Edits to a nanobody against a PDZ domain of tight junction protein 1

Target, a PDZ domain of human tight junction protein 1: SMKLVKFRKGDSVGLRLAGGNDVGIFVAGVLEDSPAAKEGLEEGDQILRVNNVDFTNIIREEAVLFLLDLPKGEEVTILAQK

Starting nanobody: QVQLVESGGGVVQPGRSLRLSCAASGFTFRIIAMGWYRQAPGKQRELVASISSSGGYTNYADSVKGRFTISRDNSKNTMYLQMNSLKPEDTAVYYCARRGASEDDVVSSYYYWGQGTQVTVSS

Backbone model:
């Protein structure tokens, strides 16, 4: 099943990531009480897309940097699969 | 592998303009934030300007606000620095840069640097 999650970025997006390169990007952790957690992202979910960026074949370093470098206050839309 | 190649530096008189270019390859440029840094002789490297991956957010050092403009063309994998009203204190080697990140550490980063391009502002 798929989830579409929207929130505003705070100081961070509140996620730890696993995977990357050829295996997809997965949520390894979600900061407790973060907007991401409140909107329903959970450990183990696969991130398929963030905003207009495809996360299914992304290099892990680029995925981390993309999330880290999103400006504070920017709307973040994540398509994830349980 | 990440490659960044600056061009456009030179020797110019005060008050004149230069436009720097940074050609990027080896990564997905359009999703990576970028920056221009400079280092004058005997000084530490300092941030001049930064730009978000989309180009929608920019930031500038106080010393260059109103005179320099950072931009990017994601279709050409190129970042630019338009430098107007140049002053002798702008003399430096200018570097194109992007951050790196370790595979396991979201908050820690290091930088990929180009070779630099010399800008000299002198009478």
């Amino acid at each position: 099943s798929m989830k579409l999650v929207k929130f505003r970025k705070g100081d961070s997006v509140g996620l730890r990531l696993a995977g990357g390169n050829d295996v997809g990007i997965f949520v390894a952790g979600v900061l407790e009480d973060s907007p991401a957690a409140k909107e329903g992202l959970e450990e183990g979910d696969q991130i398929l897309r963030v905003n207009n960026v495809d996360f299914t074949n992304i290099i892990r370093e680029e995925a981390v940097l993309f999330l880290l470098d999103l400006p504070k206050g920017e709307e973040v839309t994540i398509l994830a699969q349980k | 592998q990440v490659q960044l190649v600056e061009s456009g530096g030179g020797v110019v008189q005060p008050g004149r303009s230069l436009r720097l270019s940074c050609a990027a390859s080896g990564f997905t440029f359009r999703i990576i934030a970028m920056g221009w840094y400079r280092q004058a002789p005997g000084k530490q490297r300092e941030l001049v300007a930064s730009i978000s991956s989309s180009g929608g957010y920019t930031n500038y050092a106080d010393s260059v606000k109103g005179r320099f403009t950072i931009s990017r063309d994601n279709s050409k994998n190129t970042m630019y620095l338009q430098m107007n009203s140049l002053k002798p204190e702008d003399t430096a080697v200018y570097y194109c840069a992007r951050r790196g990140a370790s595979e396991d550490d979201v908050v820690s980063s290091y930088y990929y640097w180009g070779q630099g391009t010399q800008v000299t502002v002198s009478s």

The site centred on a target helix spanning Arg60 to Asp69, where acidic Glu61, Glu62 and Asp69 lay among hydrophobic Val64, Leu65, Phe66 and Leu68. Nearby target loops added Val53, Ile58 and Pro71. Numbering is sequential along each chain and follows no antibody scheme.

All structures were predicted, and every binding outcome was computed from them rather than measured. Each round edited the best design so far, the template, and its edits were carried forward only if they improved on it.

Round 1 changed Arg98 to Lys and Glu103 to Ala in CDR3. Arg98 had formed a salt bridge with target Glu61, and Glu103 a backbone hydrogen bond with target Arg60. Predicted binding went down against the template. Both links disappeared, as did the hydrogen bonds from binder Tyr110 and Tyr112 to Glu61. Arginine may have organised that polar cluster in a way lysine could not, though neither edit was tested alone.

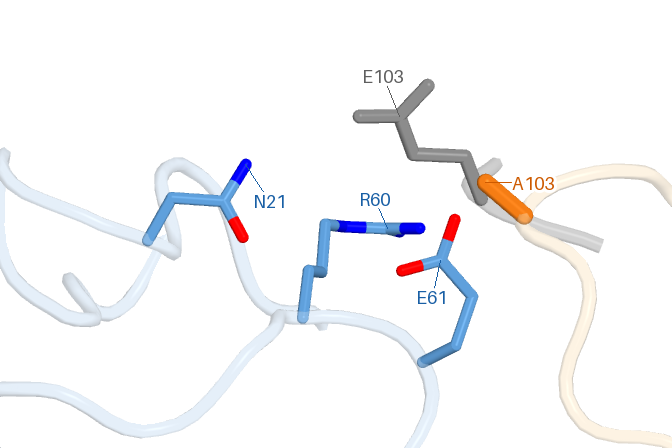
Glu103 to Ala near target Arg60 and Glu61, with the old side chain gray, the new one orange and target residues blue. In every panel, a dashed line is a polar contact in that particular model; a bond that most other predictions lack is treated as absent in the text.

Round 2 changed Arg30 to Ile in CDR1 and Tyr57 to Ile in CDR2. Arg30 had grazed target Val53, and Tyr57 had rested on target Pro71. Modelled binding strength seemed lower than the template's. Ile30 made no lasting contact, while Ile57 still met Pro71. These small differences did not explain the decline.

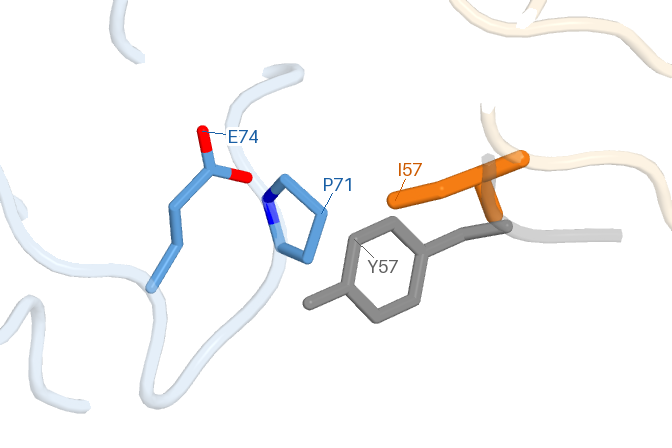
Tyr57 to Ile beside target Pro71 and Glu74.

Round 3 changed Tyr57 to Val, opposite target Pro71, and Ala101 to Val in CDR3. Ala101 had touched target Val64 and Leu65 and made a backbone hydrogen bond to Glu61. According to the prediction, the variant bound better, and it became the template. Val57 kept Pro71, and Val101 added packing against Glu61. Binder Asp105 gained a salt bridge to target Arg60, and binder Val107 reached target Leu68. CDR3 may have settled more snugly on the helix, but either edit could have contributed.

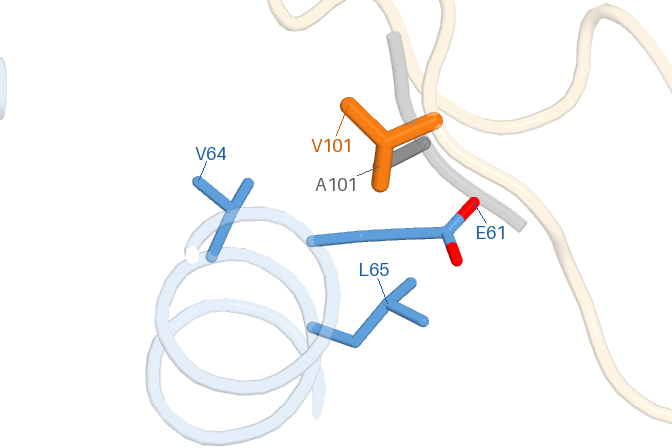
Ala101 to Val beside target Glu61, Val64 and Leu65.

Round 4 changed Ser52 to Leu in CDR2, with Arg98 to Lys and Tyr112 to Ala in CDR3. Ser52 had brushed target Pro71, and the other two had held target Glu61. The edits were expected to weaken binding greatly. No reliable bound arrangement emerged, plausibly because two partners of Glu61 were altered together.

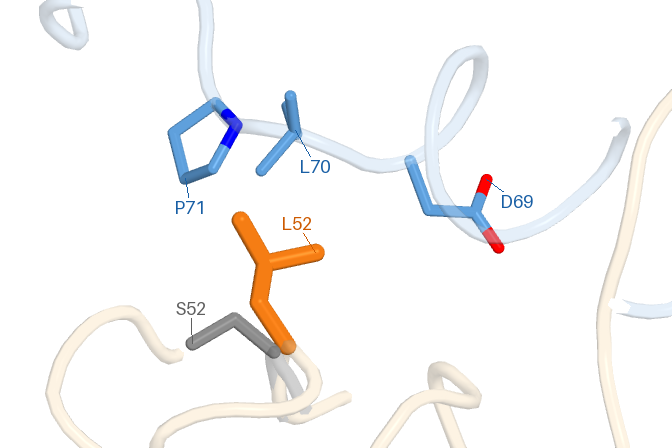
Ser52 to Leu, overlaid on the template's pose, near target Asp69, Leu70 and Pro71.

Round 5 changed Thr28 to Tyr in CDR1 and Val101 to Asn. Thr28 had hydrogen-bonded to target Glu62, and Val101 had nestled against target Glu61, Val64 and Leu65. Computed binding fell far below the template's. The nanobody could not be placed with confidence. A polar amide probably suited that hydrophobic patch poorly, although the tyrosine's effect could not be separated.

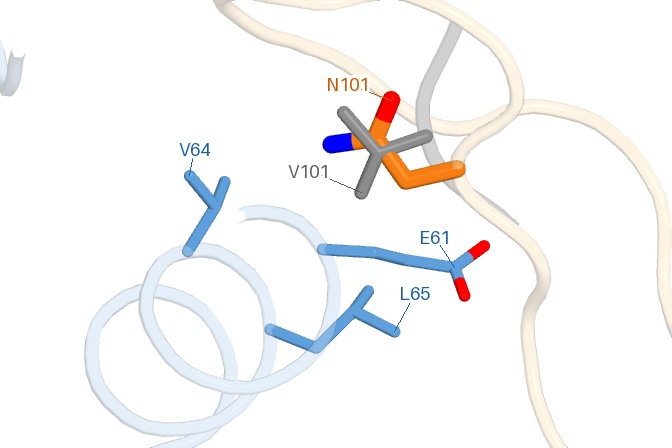
Val101 to Asn beside target Glu61, Val64 and Leu65.

Round 6 changed Ser53 to Tyr in CDR2 and Tyr110 to Phe in CDR3. Ser53 had scarcely reached target Phe66, and Tyr110 had hydrogen-bonded to target Glu61. Predicted binding strength was higher than the template's, and both edits were kept. Tyr53 lay against target Phe66 and Leu70 and hydrogen-bonded to Glu74. Phe110 lost the Glu61 bond, and binder Val107 left target Leu68. The new tyrosine, offering a ring to the hydrophobic surface and a hydroxyl to the acid, may have outweighed those losses, though it was not tested alone.

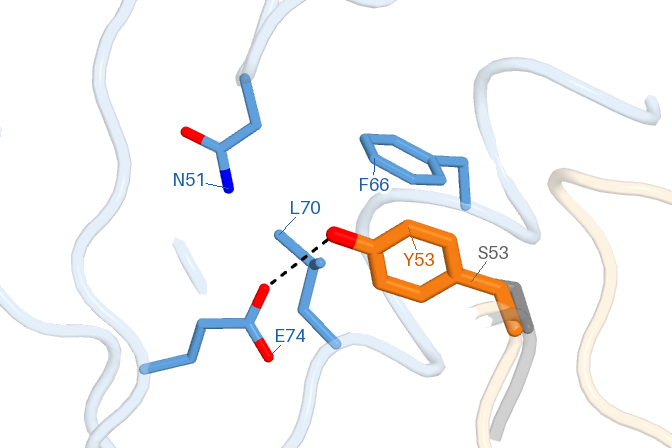
Ser53 to Tyr among target Asn51, Phe66, Leu70 and Glu74.

Round 7 changed Asp105 to Trp and Phe110 to Arg in CDR3. Asp105 had paired with target Arg60 and touched Val64, while Phe110 had skimmed target Glu61. The prediction had this variant binding worse than the template. Trp105 contacted target Leu17, Arg60 and Val64, and Arg110 found no stable partner. The added packing apparently did not make up for the lost salt bridge, or the new positive charge carried its own cost.

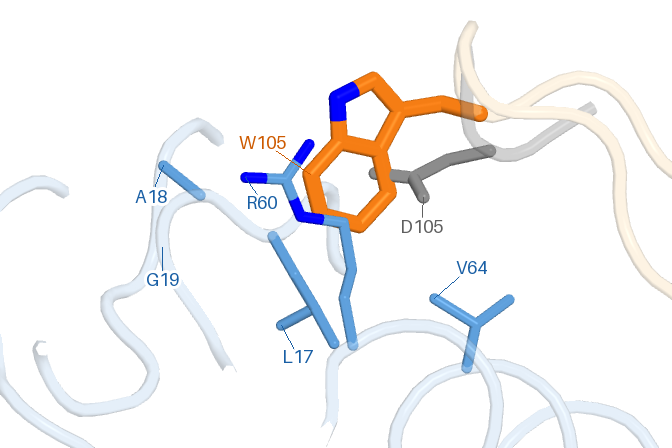
Asp105 to Trp near target Leu17, Arg60 and Val64.

Round 8 changed Thr28 to Trp and Glu103 to Arg. Thr28 had hydrogen-bonded to target Glu62, and Glu103 by then only grazed target Arg60. The pair was expected to leave binding about unchanged, so the template stayed. Trp28 kept the backbone bond to Glu62 but exchanged the side-chain bond for contact with target Val53 and Ile58, perhaps an even trade. Arg103 remained at the fringe.

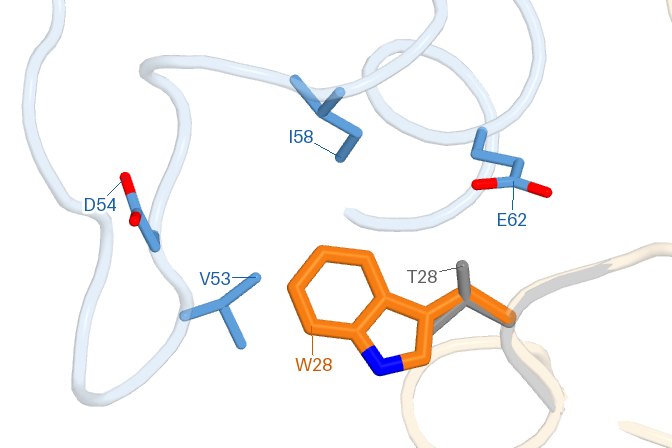
Thr28 to Trp near target Val53, Ile58 and Glu62.

Round 9 changed Arg98 to Leu, Arg99 to Phe and Asp105 to Met. These CDR3 residues had formed salt bridges with target Glu61, Asp69 and Arg60, respectively. Predicted binding dropped steeply against the template. No dependable complex was obtained, probably because hydrophobic side chains could not satisfy the charges along the helix.

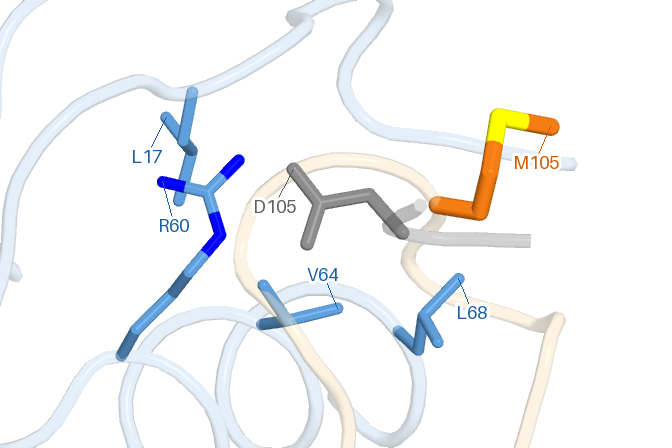
Asp105 to Met, overlaid on the template's pose, near target Arg60, Val64 and Leu68.

Round 10 changed Tyr53 to Val, Asp105 to Val and Tyr112 to Asn. On the target, the first had engaged Phe66, Leu70 and Glu74, the second Arg60 and Val64, and the third Glu61. Modelled binding strength seemed far lower than the template's. The binder's placement became uncertain, which suggested that too many separate anchors had gone at once.

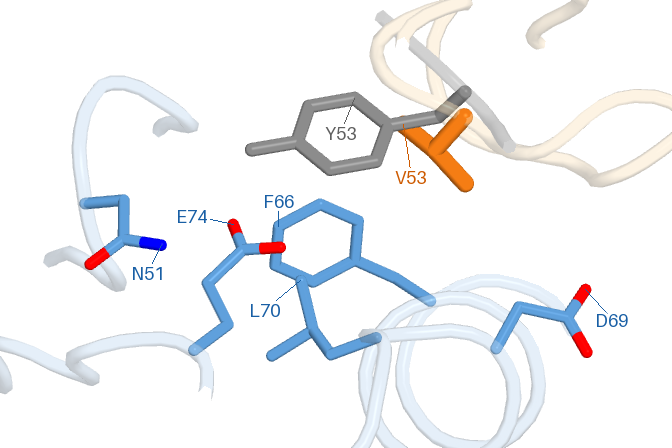
Tyr53 to Val near target Phe66, Leu70 and Glu74.

Round 11 changed Thr28 to Trp and, in CDR3, Val107 to Gly. Thr28 had bonded to target Glu62, and Val107 had no persistent contact. According to the prediction, the variant bound much as the template did. Trp28 again covered target Val53 and Ile58 at the expense of a hydrogen bond, and Gly107 stayed clear of the target, consistent with another balanced exchange.

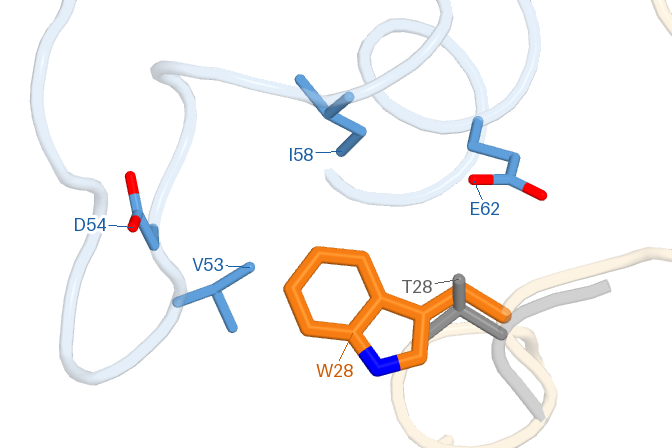
Thr28 to Trp beside target Val53, Asp54, Ile58 and Glu62.

Round 12 changed Arg98 to Gly, Glu103 to Arg and Asp105 to Ala. Arg98 and Asp105 had paired with target Glu61 and Arg60, while Glu103 had only brushed Arg60. These edits were expected to weaken binding severely. The prediction settled on no trustworthy pose. Removing the salt bridges was the likeliest cause, since Arg103 had been tolerated in round 8.

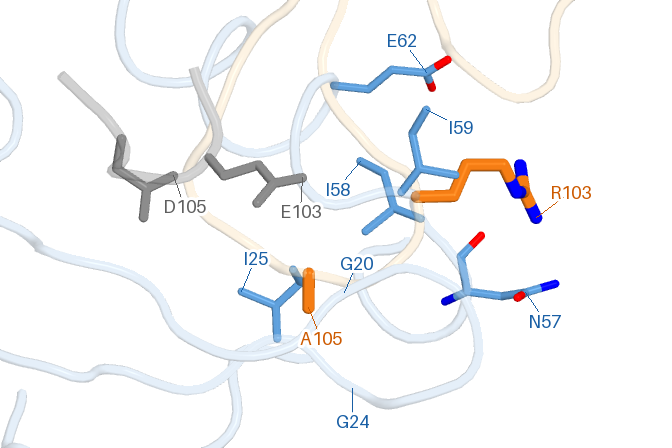
Asp105 to Ala and Glu103 to Arg, overlaid on the template's pose, with target residues including Ile25, Ile58, Ile59 and Glu62.

Round 13 changed Val101 to Ala, Val107 to Pro and Phe110 to Tyr. Val101 had sat against target Glu61, Val64 and Leu65, Phe110 had grazed Glu61, and Val107 had lacked a steady partner. Computed binding was flat against the template. Ala101 lost its packing on Glu61, Tyr110 regained its hydrogen bond there, and Pro107 skimmed target Leu68. Binder Asp104 also formed a salt bridge with target Arg60, so gains and losses may have cancelled.

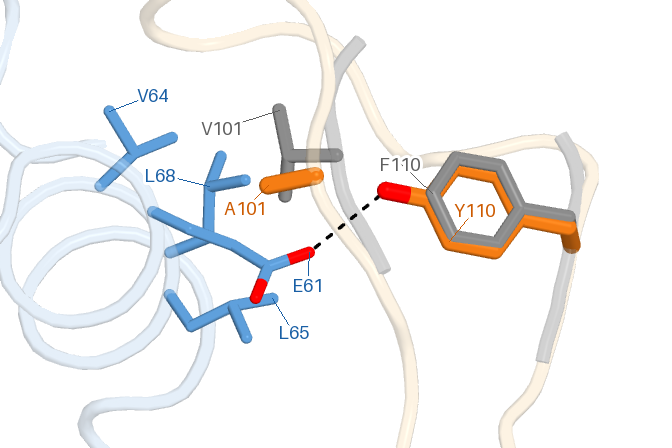
Val101 to Ala and Phe110 to Tyr near target Glu61, Val64, Leu65 and Leu68.

Round 14 changed Ser102 to Asp and Val107 to Gly, at CDR3 positions without lasting target contact. Predicted binding strength seemed level with the template's. Neither replacement engaged the target, which probably explained the lack of effect.

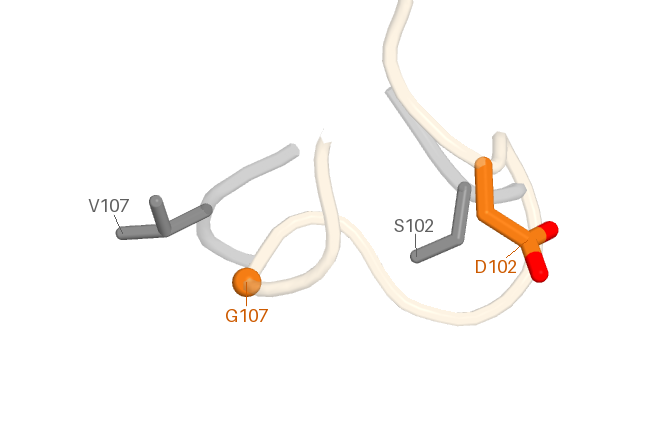
Ser102 to Asp and Val107 to Gly, with no target residue near enough to draw.

Round 15 changed Ile32 to Asn and Ala33 to Lys in CDR1. Ile32 had leaned on target Glu62 and Leu65, and Ala33 on target Asp69. In the prediction, the variant bound worse than the template. Asn32 hydrogen-bonded to Glu62 but gave up Leu65, and binder Ile31 shifted from target Phe66 towards Glu62. Lys33 still touched Asp69. Reduced hydrophobic cover of the helix was a plausible reason.

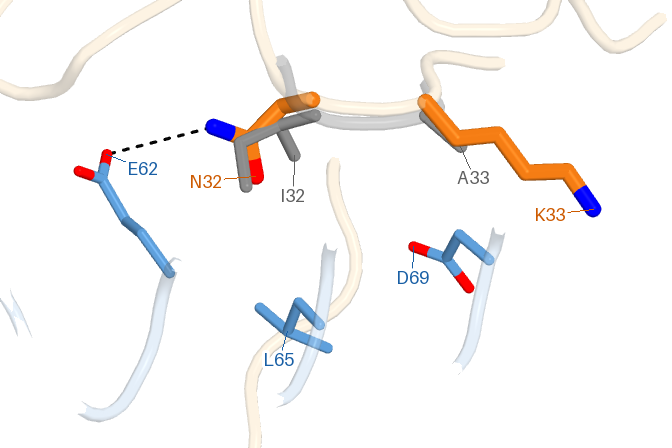
Ile32 to Asn and Ala33 to Lys beside target Glu62, Leu65 and Asp69.

Round 16 changed Thr28 to Trp, Arg30 to Ser and Ala33 to Lys. Thr28 had bonded to target Glu62, Ala33 had touched target Asp69, and Arg30 had no regular contact. The combination was expected to strengthen binding and became the template. Trp28 covered target Val53 and Ile58, Ser30 stayed free, and Lys33 lay against Asp69 without a salt bridge. Binder Tyr53 added packing against target Glu74. Lysine may have complemented the acidic surface, but no single edit could be credited, since Trp28 and Lys33 had each appeared before in variants that did not improve.

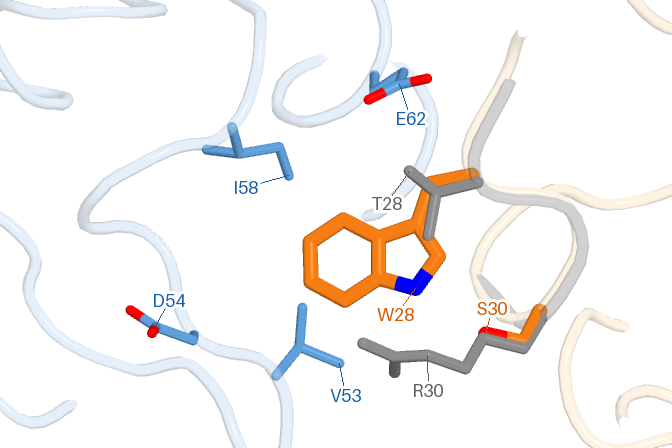
Thr28 to Trp and Arg30 to Ser near target Val53, Ile58 and Glu62.

Round 17 changed Gly100 to Arg and Glu103 to Tyr in CDR3, where the old residues had lightly touched target Glu61 and Arg60, respectively. Modelled binding held about even with the template. Both new side chains stayed marginal, which probably limited their effect. Binder Tyr112 lost its hydrogen bond to Glu61 without evident cost.

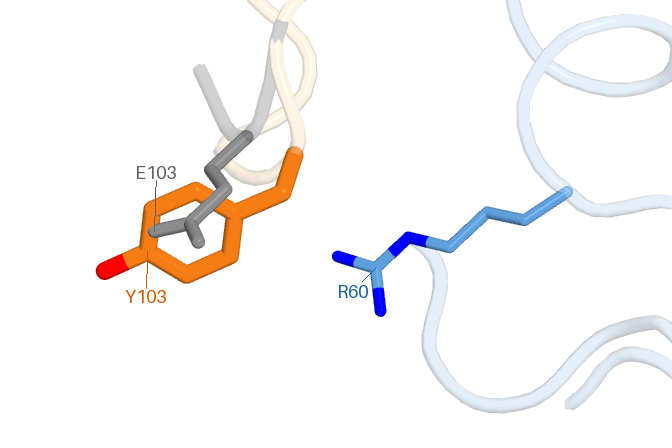
Glu103 to Tyr beside target Arg60.

Round 18 changed Val57 to Arg, Gly100 to Ser and Val101 to Ala. Val57 had rested on target Pro71, Gly100 had grazed target Glu61, and Val101 had fitted against target Glu61, Val64 and Leu65. Computed binding strength was lower than the template's. Arg57 kept Pro71 and Ser100 made only glancing contact, but Ala101 no longer packed against Glu61, nor binder Tyr53 against target Glu74. The looser fit may have mattered because, unlike in round 13, no new polar bonds offset it.

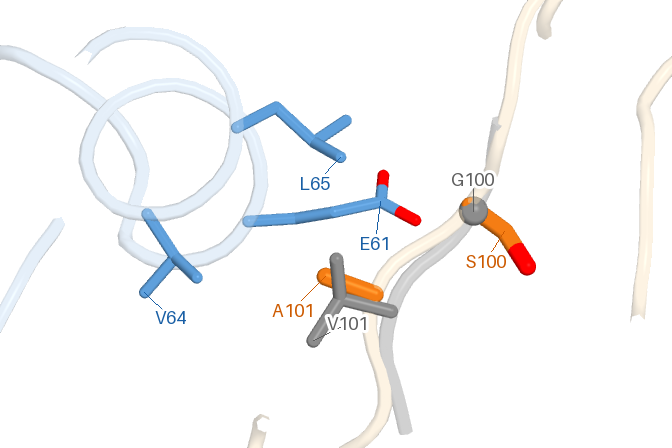
Val101 to Ala and Gly100 to Ser near target Glu61, Val64 and Leu65.

Round 19 changed Trp28 to Thr and Tyr53 to Asn. Trp28 had covered target Val53 and Ile58, and Tyr53 had engaged target Phe66, Leu70 and Glu74. According to the prediction, the variant bound far worse than the template. Thr28 recovered its side-chain bond to target Glu62, but Asn53 hardly reached Phe66. Losing the tyrosine was the likelier cause, as threonine and tryptophan at position 28 had fared alike in rounds 8 and 11.

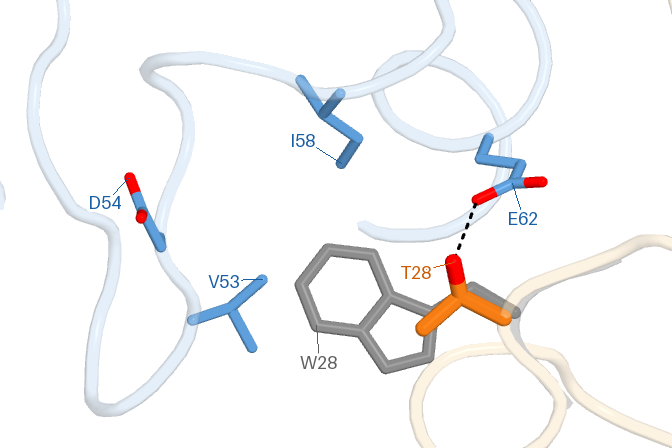
Trp28 to Thr near target Val53, Ile58 and Glu62.

The best design came from round 16 and carried Thr28 to Trp, Arg30 to Ser, Ala33 to Lys, Ser53 to Tyr, Tyr57 to Val, Ala101 to Val and Tyr110 to Phe. It was predicted to bind far better than the start, with a confidently modelled interface.

Final nanobody: QVQLVESGGGVVQPGRSLRLSCAASGFWFSIIKMGWYRQAPGKQRELVASISYSGGVTNYADSVKGRFTISRDNSKNTMYLQMNSLKPEDTAVYYCARRGVSEDDVVSSFYYWGQGTQVTVSS

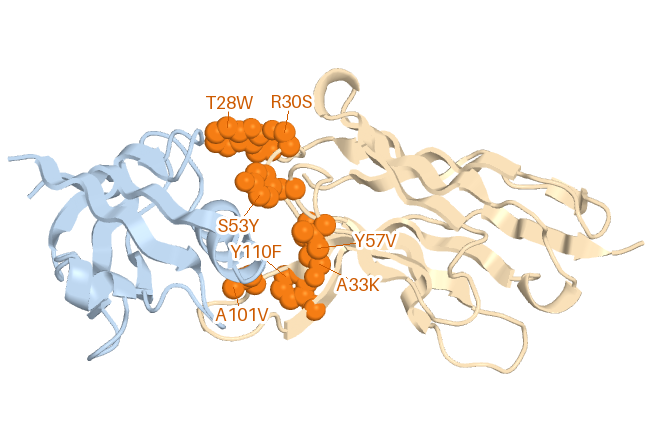
The whole final complex, with the target pale blue, the binder pale orange and side chains that differ from the start as orange spheres.

The predictions favored a binder that matched the helix's charges while covering its hydrophobic surface. Binder Arg98, Arg99 and Asp105 paired with target Glu61, Asp69 and Arg60, and binder Tyr112 gave Glu61 further support. Nonpolar side chains suited the rest of the helix, with a small one at binder position 101 against target Val64 and Leu65, and isoleucines at 31 and 32 against target Phe66 and Leu65. Tyrosine at binder position 53 extended the interface to target Leu70 and Glu74, and binder Val57 covered target Pro71. Binder Trp28, Ser30 and Lys33 were favored as a set, while positions 102, 103 and 107 tolerated change with little to gain. Although edits always came in groups, the predictions consistently went against variants that replaced the salt-bridging residues, even Arg98 with lysine, put asparagine at binder position 32 or 101, or exchanged Tyr53 for a smaller side chain.